User: The target is the PI-PLC X-box domain of mouse inactive phospholipase C-like protein 2, and the binder is an antibody Fv.

Target sequence: QDMKQPLSHYFINSSHNTYLIEDQFRGPSDITGYIRALKMGCRSVELDVWDGPDNEPVIYTGHTMTSQIVFRSVIDIINKYAFFASEYPLILCLENHCSIKQQKVMVQHMKKILGDKLYTTSPNMEESYLPSPDVLKGKILIKAK

Starting antibody: VH: QVQLQESGPGLVKPSETLSLTCTVSGFSDGVLQIHWVRQAPGKGLEWLGVIVEDGDTGYNTPFTSRLTISVDTSKNQFSLKLSSVTAADTAVYYCARRTRGLIRHWGQGTLVTVSS VL: EIVLTQSPDFQSVTPKEKVTITCRASQSVGSNLHWYQQKPDQSPKLLIKHASELMSGIPSRFSGSGSGTDFTLTINSLEAEDAATYYCQQLLGLSSTFGQGTKLEIK

The predicted pose of the binder on its target:
């Protein structure tokens, strides 16, 4: 049986924090908040992802359990706006609370929607060189919290 | 290859409204963001404003009372209207597209003369 | 509003000499300062992005430096085709300004 974790091929190593991320969006997580942050040039956004109904992951917003949005909708927004104000890499900081089943759904959405923008680690780059920000222009990086 | 083309009347009478259209073709990926810049004869570049295809706008402060920038996304057409024009509004008007954070593509510009 | 002030307004320069143009912002723009070249009857052309990054196809005699409020465009060994007007631009969010321009002519 395949022992792969669904997200393991996409995470950058925490030791890659040597990139300077000057703007990080951590505020309320509604759709317009993500759009606004990306329009202002934010290069890092946090996503607090949980299992949702109908096998669709959700992101919790605000301070309550009822403030949530569909993960796919946020990935759609990221695809459209990631490079609106900047060509430098965008980092998605995932706080993943999803089951394995819904982690697979997260991966499917990111692969299908982000396409070539999504940075994948090479099998041969174990601990993992992260190329310079210049080489990663136009890429979206996934970071575990 | 992105292409932008400004169009509109070349002559506008004082006190009337200057009206221009920018037609955008040759898309790359991402949300359209179109800037308007003008240049009076012999003078420097003056940024007027910006519109995003989602309707969001920004205007240069001196123009906020006279300038309207709008979009018809079904036609990829962006419009500029400047009301109550005077001779000081005579200029070449450019539309330009911002992609990946930078204004990378400019139209050829169109001269608008304000004269009675 | 962020005001960009260029210096000088005009300079007549002998070929092969070094030219320095400055741009000063009224408040910090970080590295969000870009340089354009405009030749007569042409649209502006982006030369340098983010203060110091040369655009593809731009000759290496052009360079840019600075951050925050003080920025410099340098042409090392001026060529005849470099006669043009040069503008700095800041572009932040949905707002932008240009400097007043620096016209270079060949002696």
């Amino acid at each position: 049986q395949d022992m792969k974790q669904p997200l393991s091929h996409y995470f950058i190593n925490s030791s890659h924090n040597t990139y300077l991320i000057e703007d990080q969006f951590r505020g309320p997580s509604d759709i317009t908040g993500y759009i606004r942050a990306l329009k202002m040039g934010c290069r890092s956004v946090e996503l607090d992802v949980w299992d949702g109904p109908d096998n669709e992951p959700v992101i919790y917003t605000g301070h309550t359990m009822t403030s949530q949005i569909v993960f796919r909708s946020v990935i759609d927004i990221i695809n459209k706006y990631a490079f609106f104000a900047s060509e430098y890499p965008l980092i998605l900081c995932l706080e993943n609370h999803c089951s394995i089943k819904q982690q697979k759904v997260m991966v499917q959405h990111m692969k299908k929607i982000l396409g070539d923008k999504l940075y994948t680690t090479s099998p041969n780059m174990e601990e993992s060189y992260l190329p310079s920000p210049d080489v990663l222009k136009g890429k979206i990086l996934i970071k575990a919290k | 290859q992105v292409q932008l083309q400004e169009s509109g009347p070349g002559l506008v009478k004082p006190s009337e409204t200057l009206s221009l259209t920018c037609t955008v073709s040759g898309f790359s990926d991402g949300v359209l963001q179109i800037h308007w810049v003008r240049q009076a004869p012999g003078k420097g570049l003056e940024w007027l404003g910006v519109i995003v295809e989602d309707g969001d706008t920004g205007y240069n402060t001196p123009f906020t009372s006279r300038l309207t920038i709008s979009v018809d996304t079904s036609k990829n057409q962006f419009s500029l209207k400047l009301s109550s024009v005077t001779a000081a509004d005579t200029a070449v008007y450019y539309c330009a597209r911002r992609t990946r954070g930078l204004i990378r593509h400019w139209g050829q510009g169109t001269l608008v003369t304000v004269s009675s | 509003e962020i005001v960009l002030t260029q210096s000088p307004d005009f300079q007549s320069v002998t070929p092969k000499e070094k030219v320095t143009i400055t741009c000063r912002a009224s408040q910090s723009v970080g590295s969000n300062l870009h340089w354009y070249q405009q030749k007569p009857d042409q649209s502006p052309k982006l030369l340098i992005k983010h203060a110091s990054e040369l655009m593809s196809g731009i000759p290496s005699r052009f360079s840019g430096s600075g951050s925050g409020t003080d920025f410099t465009l340098t042409i090392n060994s001026l060529e005849a085709e470099d006669a043009a007007t040069y503008y700095c631009q800041q572009l932040l969010g949905l707002s932008s300004t240009f400097g007043q321009g620096t016209k270079l002519e060949i002696k």

Where is the binding site?

Model: The modelled site spans target helix residues, including Lys39, Lys80 and Tyr81, and loops carrying Phe83 to Tyr88, Lys117 and Lys137. Every structure and outcome here comes from computation, not measurement. Numbering is sequential along each chain.

User: Categorise heavy Gln33Val with heavy Arg98Ile: affinity-enhancing, affinity-reducing or affinity-neutral?

Model: Gln33 in CDR-H1 rests against target Phe84, and Arg98 in CDR-H3 against target Ala85. The pair is predicted to reduce affinity relative to the start, which remains the reference. Val33 keeps its packing, but Ile98 only grazes target Phe84, and the salt bridges from heavy Asp29 and Arg104 disappear. Those losses may outweigh contacts gained elsewhere, though neither substitution can be blamed alone.

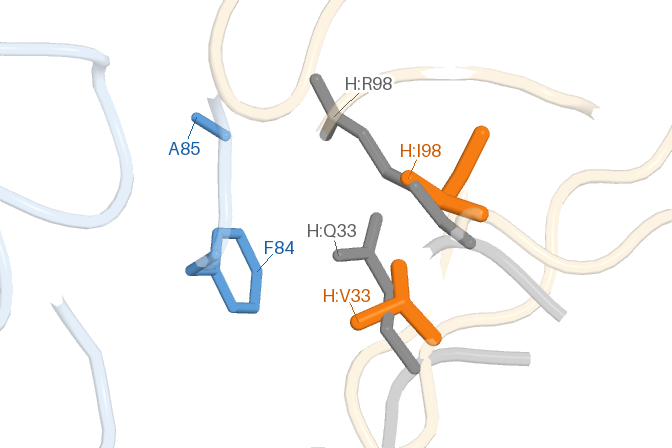
Heavy Arg98Ile and Gln33Val beside target Phe84 and Ala85, with old side chains gray, new ones orange and target residues blue. Throughout, dashed lines are the polar contacts of just the one model drawn; only those that persist from model to model count as bonds in the text.

User: Do heavy Val31Leu and Asp56Trp improve complementarity at the interface?

Model: Val31 in CDR-H1 lies against target Lys80 and Tyr81, while Asp56 in CDR-H2 forms a salt bridge with target Lys39. No, predicted binding is far worse. The variant has no reliable modelled placement, so its contacts are unknown. Losing a charge pair while adding bulk is a plausible cause.

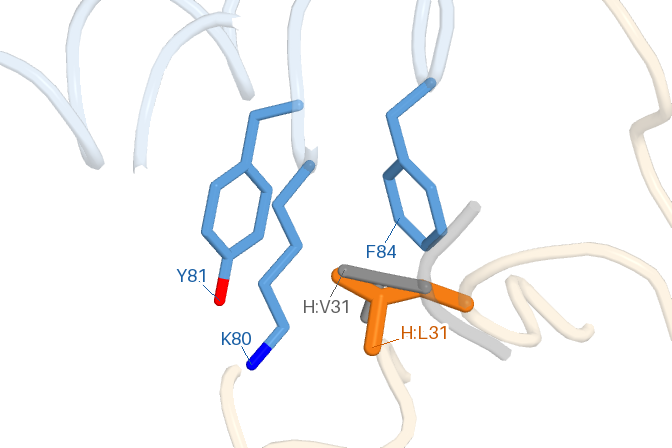
Heavy Val31Leu with target Lys80, Tyr81 and Phe84.

User: Does heavy Asp54Met with heavy Gly101Ile help or hurt?

Model: Asp54 in CDR-H2 pairs with target Lys39 and hydrogen-bonds to target Tyr81. Gly101 in CDR-H3 skims the target loop from Phe83 to Ser86. The pair hurts predicted binding badly, leaving no trustworthy pose. Methionine cannot replace the carboxylate's polar contacts, and isoleucine may crowd the loop.

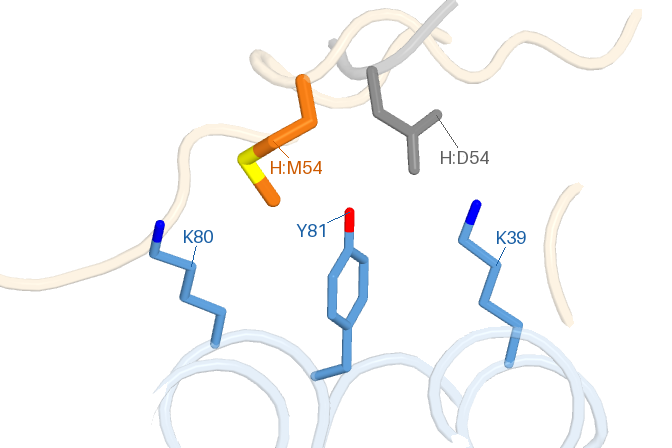
Heavy Asp54Met with target Lys39, Lys80 and Tyr81.

User: How would you categorise heavy Gly30Tyr with heavy Val52Gln?

Model: Gly30 in CDR-H1 brushes target Lys80, and Val52 in CDR-H2 sits against target Phe84. The prediction is strongly affinity-reducing. Where this antibody sits is uncertain, but tyrosine may be too bulky, or polar glutamine may suit the phenyl ring poorly.

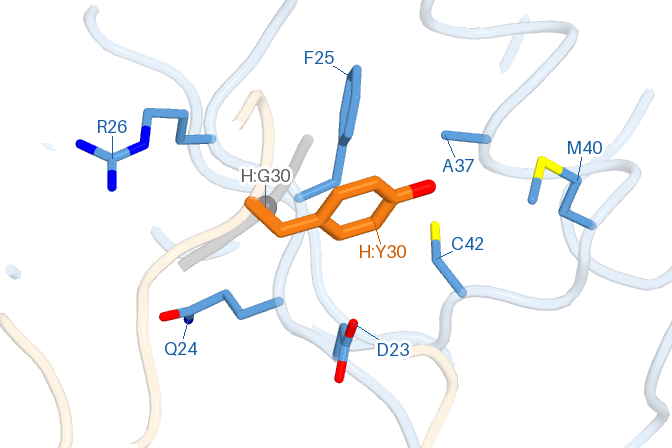
Heavy Gly30Tyr, with the old binder laid onto the new pose, and target Asp23, Gln24, Phe25, Arg26, Ala37, Met40 and Cys42.

User: Do heavy Arg98Gln and Arg100Ala improve the fit?

Model: Arg98 contacts target Ala85. Arg100, also in CDR-H3, lies against target Glu87 and shares a backbone hydrogen bond with target Phe83. No, modelled binding worsens. Ala100 preserves those contacts, but light His50 leaves target Tyr88, and light Glu53 loses its salt bridge to target Lys137. The cost may therefore arise indirectly, in CDR-L2.

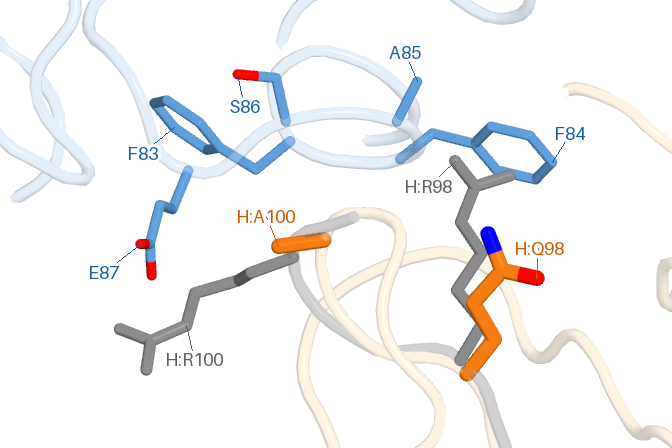
Heavy Arg100Ala and Arg98Gln with target Phe83 through Glu87.

User: Does heavy Asp29Ser help or hurt?

Model: Asp29 in CDR-H1 forms a salt bridge with target Lys117. The substitution is predicted to hurt. Ser29 finds no stable partner, and although light His50 gains a hydrogen bond to target Tyr88, the likely lesson is that this lysine favors an acidic group nearby.

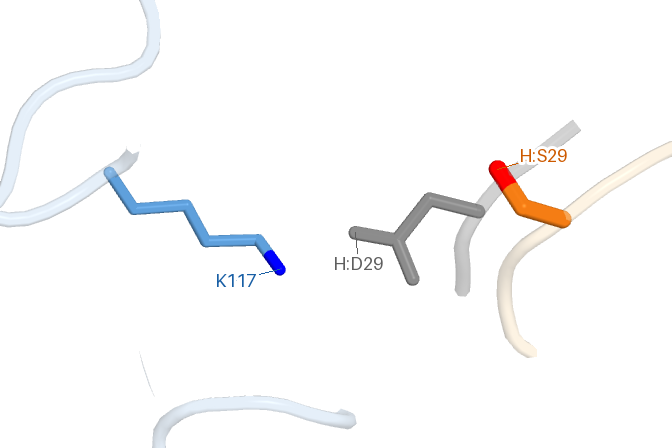
Heavy Asp29Ser with target Lys117.

User: Categorise heavy Gly30Asp with light Gly93Pro.

Model: Both glycines make only glancing contact, heavy Gly30 with target Lys80, and light Gly93 in CDR-L3 with target Lys39 and Met40. The pair is predicted to enhance affinity, and this variant becomes the reference. Asp30 forms a salt bridge with target Lys117, while Pro93 settles against target Lys39 and Met40. Heavy Val31, Gln33 and Gly101 also gain hydrogen bonds to the target backbone. The added charge and a stiffer loop could each contribute.

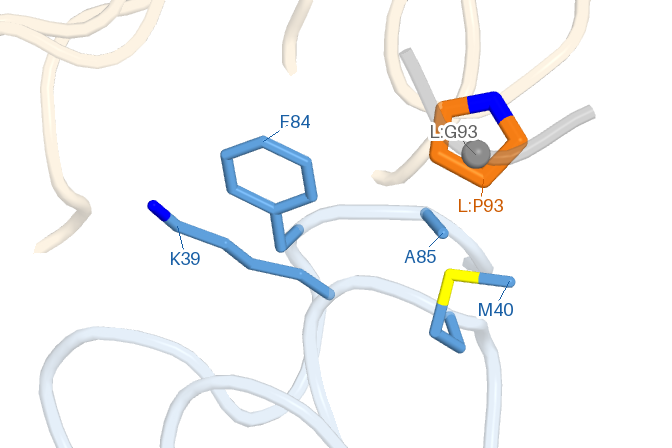
Light Gly93Pro with target Lys39, Met40, Phe84 and Ala85.

User: Does heavy Gln33Met improve complementarity?

Model: Gln33 now both touches target Phe84 and hydrogen-bonds to its backbone. No, computed binding worsens. Met33 retains the packing without the bond, and heavy Val31 loses contact with that phenylalanine. A long, flexible side chain may fit poorly here when it has no polar anchor.

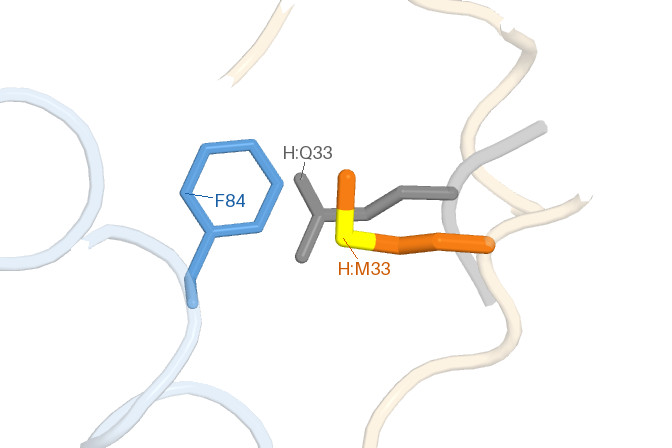
Heavy Gln33Met with target Phe84.

User: Do heavy Asp29Ser and Gln33Val together help or hurt?

Model: Asp29 now only skirts target Asn79, Lys80 and Lys117, while Gln33 holds target Phe84 as just described. The pair helps predicted binding slightly, and both substitutions enter the reference. Ser29 hydrogen-bonds to target Lys117, and Val33 keeps the packing but gives up the backbone bond. Asp29 is probably dispensable now that heavy Asp30 supplies the charge, and compact valine may fit where methionine does not.

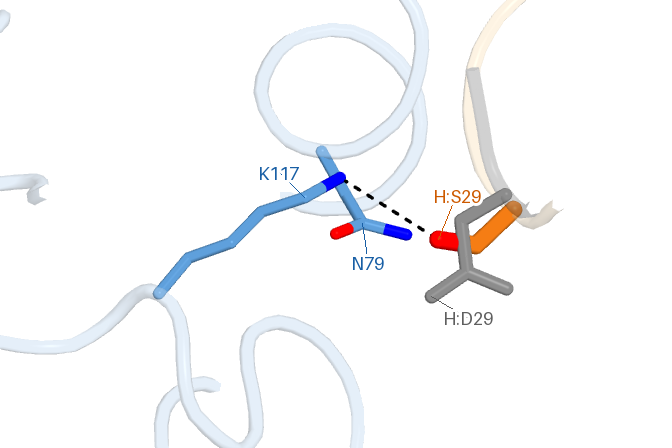
Heavy Asp29Ser with target Asn79 and Lys117.

User: Which category fits heavy Ser29Ile with light His50Tyr?

Model: In the reference, Ser29 hydrogen-bonds to target Lys117, and His50 in CDR-L2 to target Glu87. The prediction is affinity-reducing. Both bonds disappear, and the replacements make only faint contact. Larger, more hydrophobic side chains seem to offer little in return beside these charged residues.

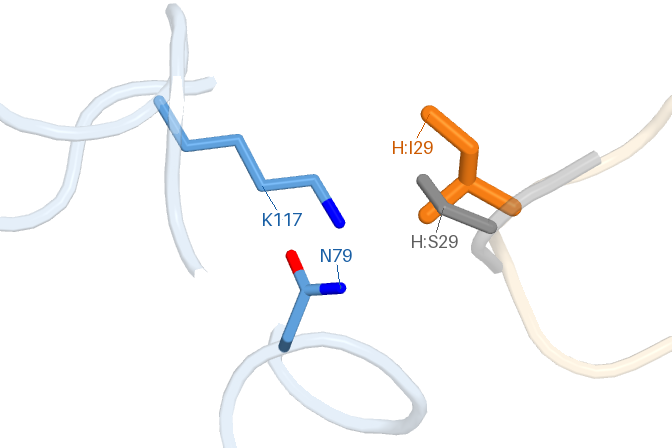
Heavy Ser29Ile with target Asn79 and Lys117.

User: Does heavy Arg98Gln alone improve the interface?

Model: Arg98 at this stage hardly reaches target Phe84. Yes, predicted binding improves, making this the reference. Gln98 hydrogen-bonds to the backbone of target Phe84. Heavy Gly101 switches its backbone bond from target Phe83 to Phe84, and heavy Arg100 takes up Phe83. The shorter, neutral amide apparently helps CDR-H3 align with the target loop. Its earlier pairing with Arg100Ala involves a different background as well as a second substitution.

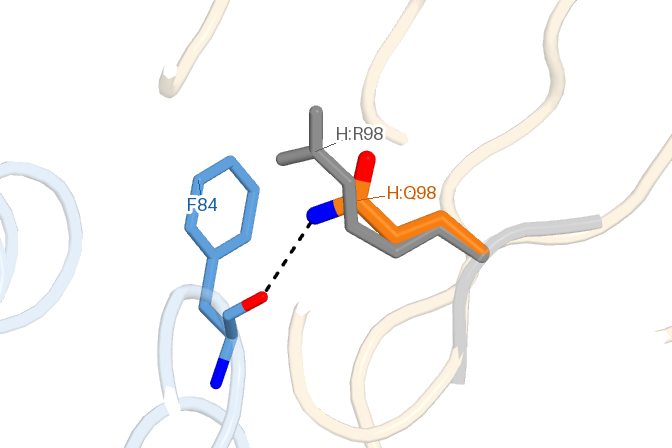
Heavy Arg98Gln with target Phe84.

User: Does heavy Gln98Leu with light His50Lys help or hurt?

Model: Gln98 bonds to the backbone of target Phe84, whereas His50 now has no consistent partner. The pair is expected to hurt binding. Leucine's side chain cannot make that bond, heavy Arg100 loses its link to target Phe83, and light Lys50 stays unengaged. The weakened backbone network is a likely cause, though lysine's share is not isolated.

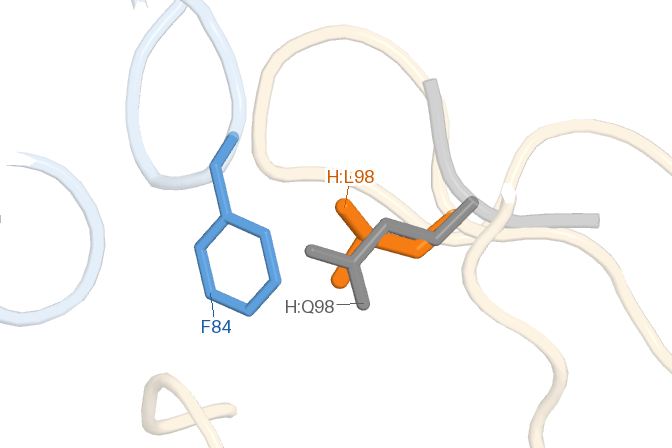
Heavy Gln98Leu with target Phe84.

User: Categorise heavy Val31Ala.

Model: Val31 leans on target Lys80 and Tyr81 and shares a backbone hydrogen bond with that lysine. The prediction is roughly affinity-neutral, so the reference keeps valine. Ala31 preserves all these contacts, suggesting that the backbone and a small side chain suffice.

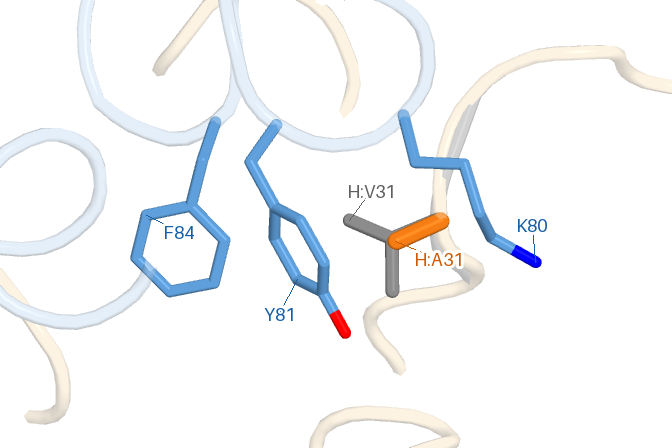
Heavy Val31Ala with target Lys80, Tyr81 and Phe84.

User: Does heavy Gly101Met improve complementarity?

Model: Gly101 shares a backbone hydrogen bond with target Phe84. No, modelled binding worsens. Met101 adds packing against target Phe84 and Ala85, but heavy Gln98 and Arg100 lose their bonds to the target backbone, and light Lys49 loses its salt bridge to target Glu87. Glycine probably permits a close approach that a large side chain disturbs.

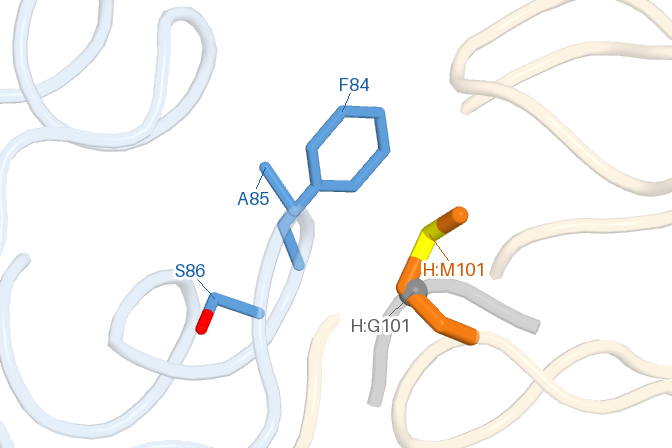
Heavy Gly101Met with target Phe84, Ala85 and Ser86.

User: Do heavy Ser29Glu and Arg100Asn help or hurt?

Model: Ser29 bonds to target Lys117, while Arg100 meets target Glu87 and the Phe83 backbone. They hurt predicted binding. Glu29 hydrogen-bonds to target Asn79 instead, and Asn100 keeps arginine's contacts. Losing the lysine bond may matter, but the contacts do not settle which substitution is responsible.

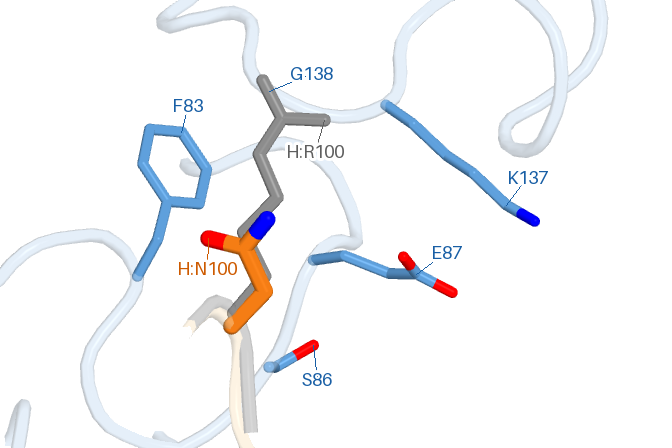
Heavy Arg100Asn with target Phe83, Ser86, Glu87, Lys137 and Gly138.

User: Is heavy Arg100Ala alone affinity-enhancing, reducing or neutral?

Model: Arg100 still touches target Glu87 and bonds to target Phe83 through its backbone. The substitution is predicted to be about neutral, and the reference stands. Ala100 makes the same contacts, so the long, charged side chain appears unnecessary in this background.

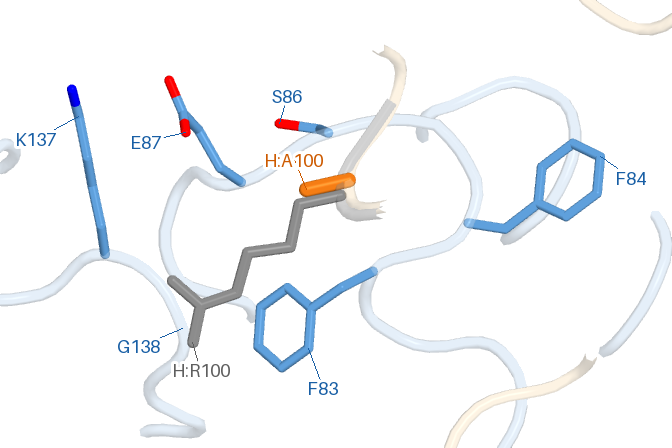
Heavy Arg100Ala with target Phe83, Phe84, Ser86, Glu87, Lys137 and Gly138.

User: Do heavy Ser29Thr and light Lys49Gln improve the fit?

Model: Ser29 bonds to target Lys117. Lys49, in the light framework, pairs with target Glu87 but sits near the like charge of target Lys137. No, predicted binding is essentially unchanged, and neither substitution is kept. Thr29 preserves the hydrogen bond, while Gln49 scarcely reaches the glutamate, and light Glu53 loses its bond to target Tyr88. Lost attraction and relieved repulsion may roughly cancel.

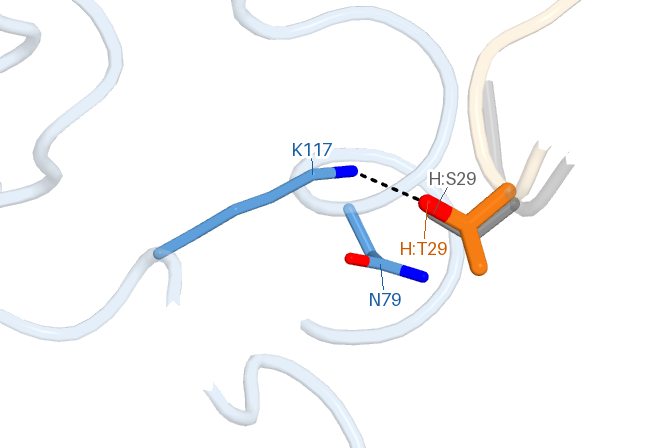
Heavy Ser29Thr with target Asn79 and Lys117.

User: Which variant ranks highest overall?

Model: It is the reference carrying heavy Asp29Ser, Gly30Asp, Gln33Val and Arg98Gln with light Gly93Pro. Its predicted binding is far better than the start's, and its interface is modelled with confidence.

Final sequence: VH: QVQLQESGPGLVKPSETLSLTCTVSGFSSDVLVIHWVRQAPGKGLEWLGVIVEDGDTGYNTPFTSRLTISVDTSKNQFSLKLSSVTAADTAVYYCARQTRGLIRHWGQGTLVTVSS VL: EIVLTQSPDFQSVTPKEKVTITCRASQSVGSNLHWYQQKPDQSPKLLIKHASELMSGIPSRFSGSGSGTDFTLTINSLEAEDAATYYCQQLLPLSSTFGQGTKLEIK

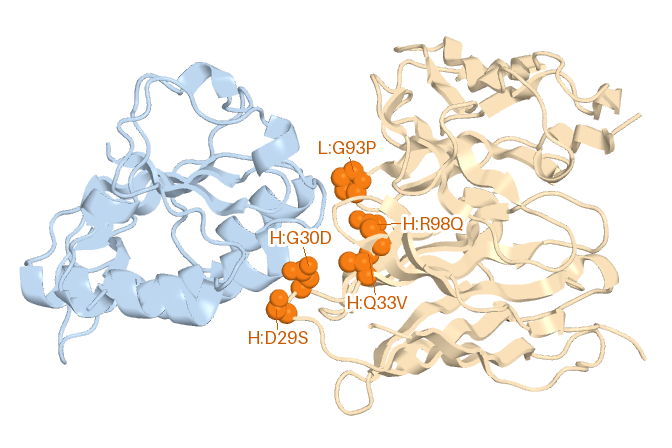
The whole final complex, with the target pale blue, the binder pale orange and side chains that differ from the start as orange spheres.

User: What does this target want from a binder?

Model: The predictions favor close hydrogen bonding to the backbone of target Phe83 and Phe84. That calls for glutamine at heavy 98 and glycine at heavy 101, while heavy 100 contributes through its backbone and accepts alanine in the final background. Compact valines at heavy 33 and 52 supply packing against target Phe84, and valine or alanine at heavy 31 fits target Lys80 and Tyr81.

Around this core, they favor acids facing the target's lysines: heavy Asp30 for Lys117, heavy Glu53 for Lys80, and heavy Asp54 and Asp56 for Lys39, although no variant isolates any of these. With heavy Asp30 present, a small hydroxyl side chain suits heavy 29. Heavy Arg104 and light Lys49 pair with target Glu87, the lysine appearing replaceable. Light Pro93 belongs to a favorable pair, but its own contacts come and go.

The predictions argue against bulk at heavy 101, methionine at heavy 33, and combinations that put hydrophobic residues in place of polar ones at heavy 29, 54, 56 or 98. They also favor judging each substitution in context, since giving up heavy Asp29 appears affordable once a neighboring acid serves target Lys117.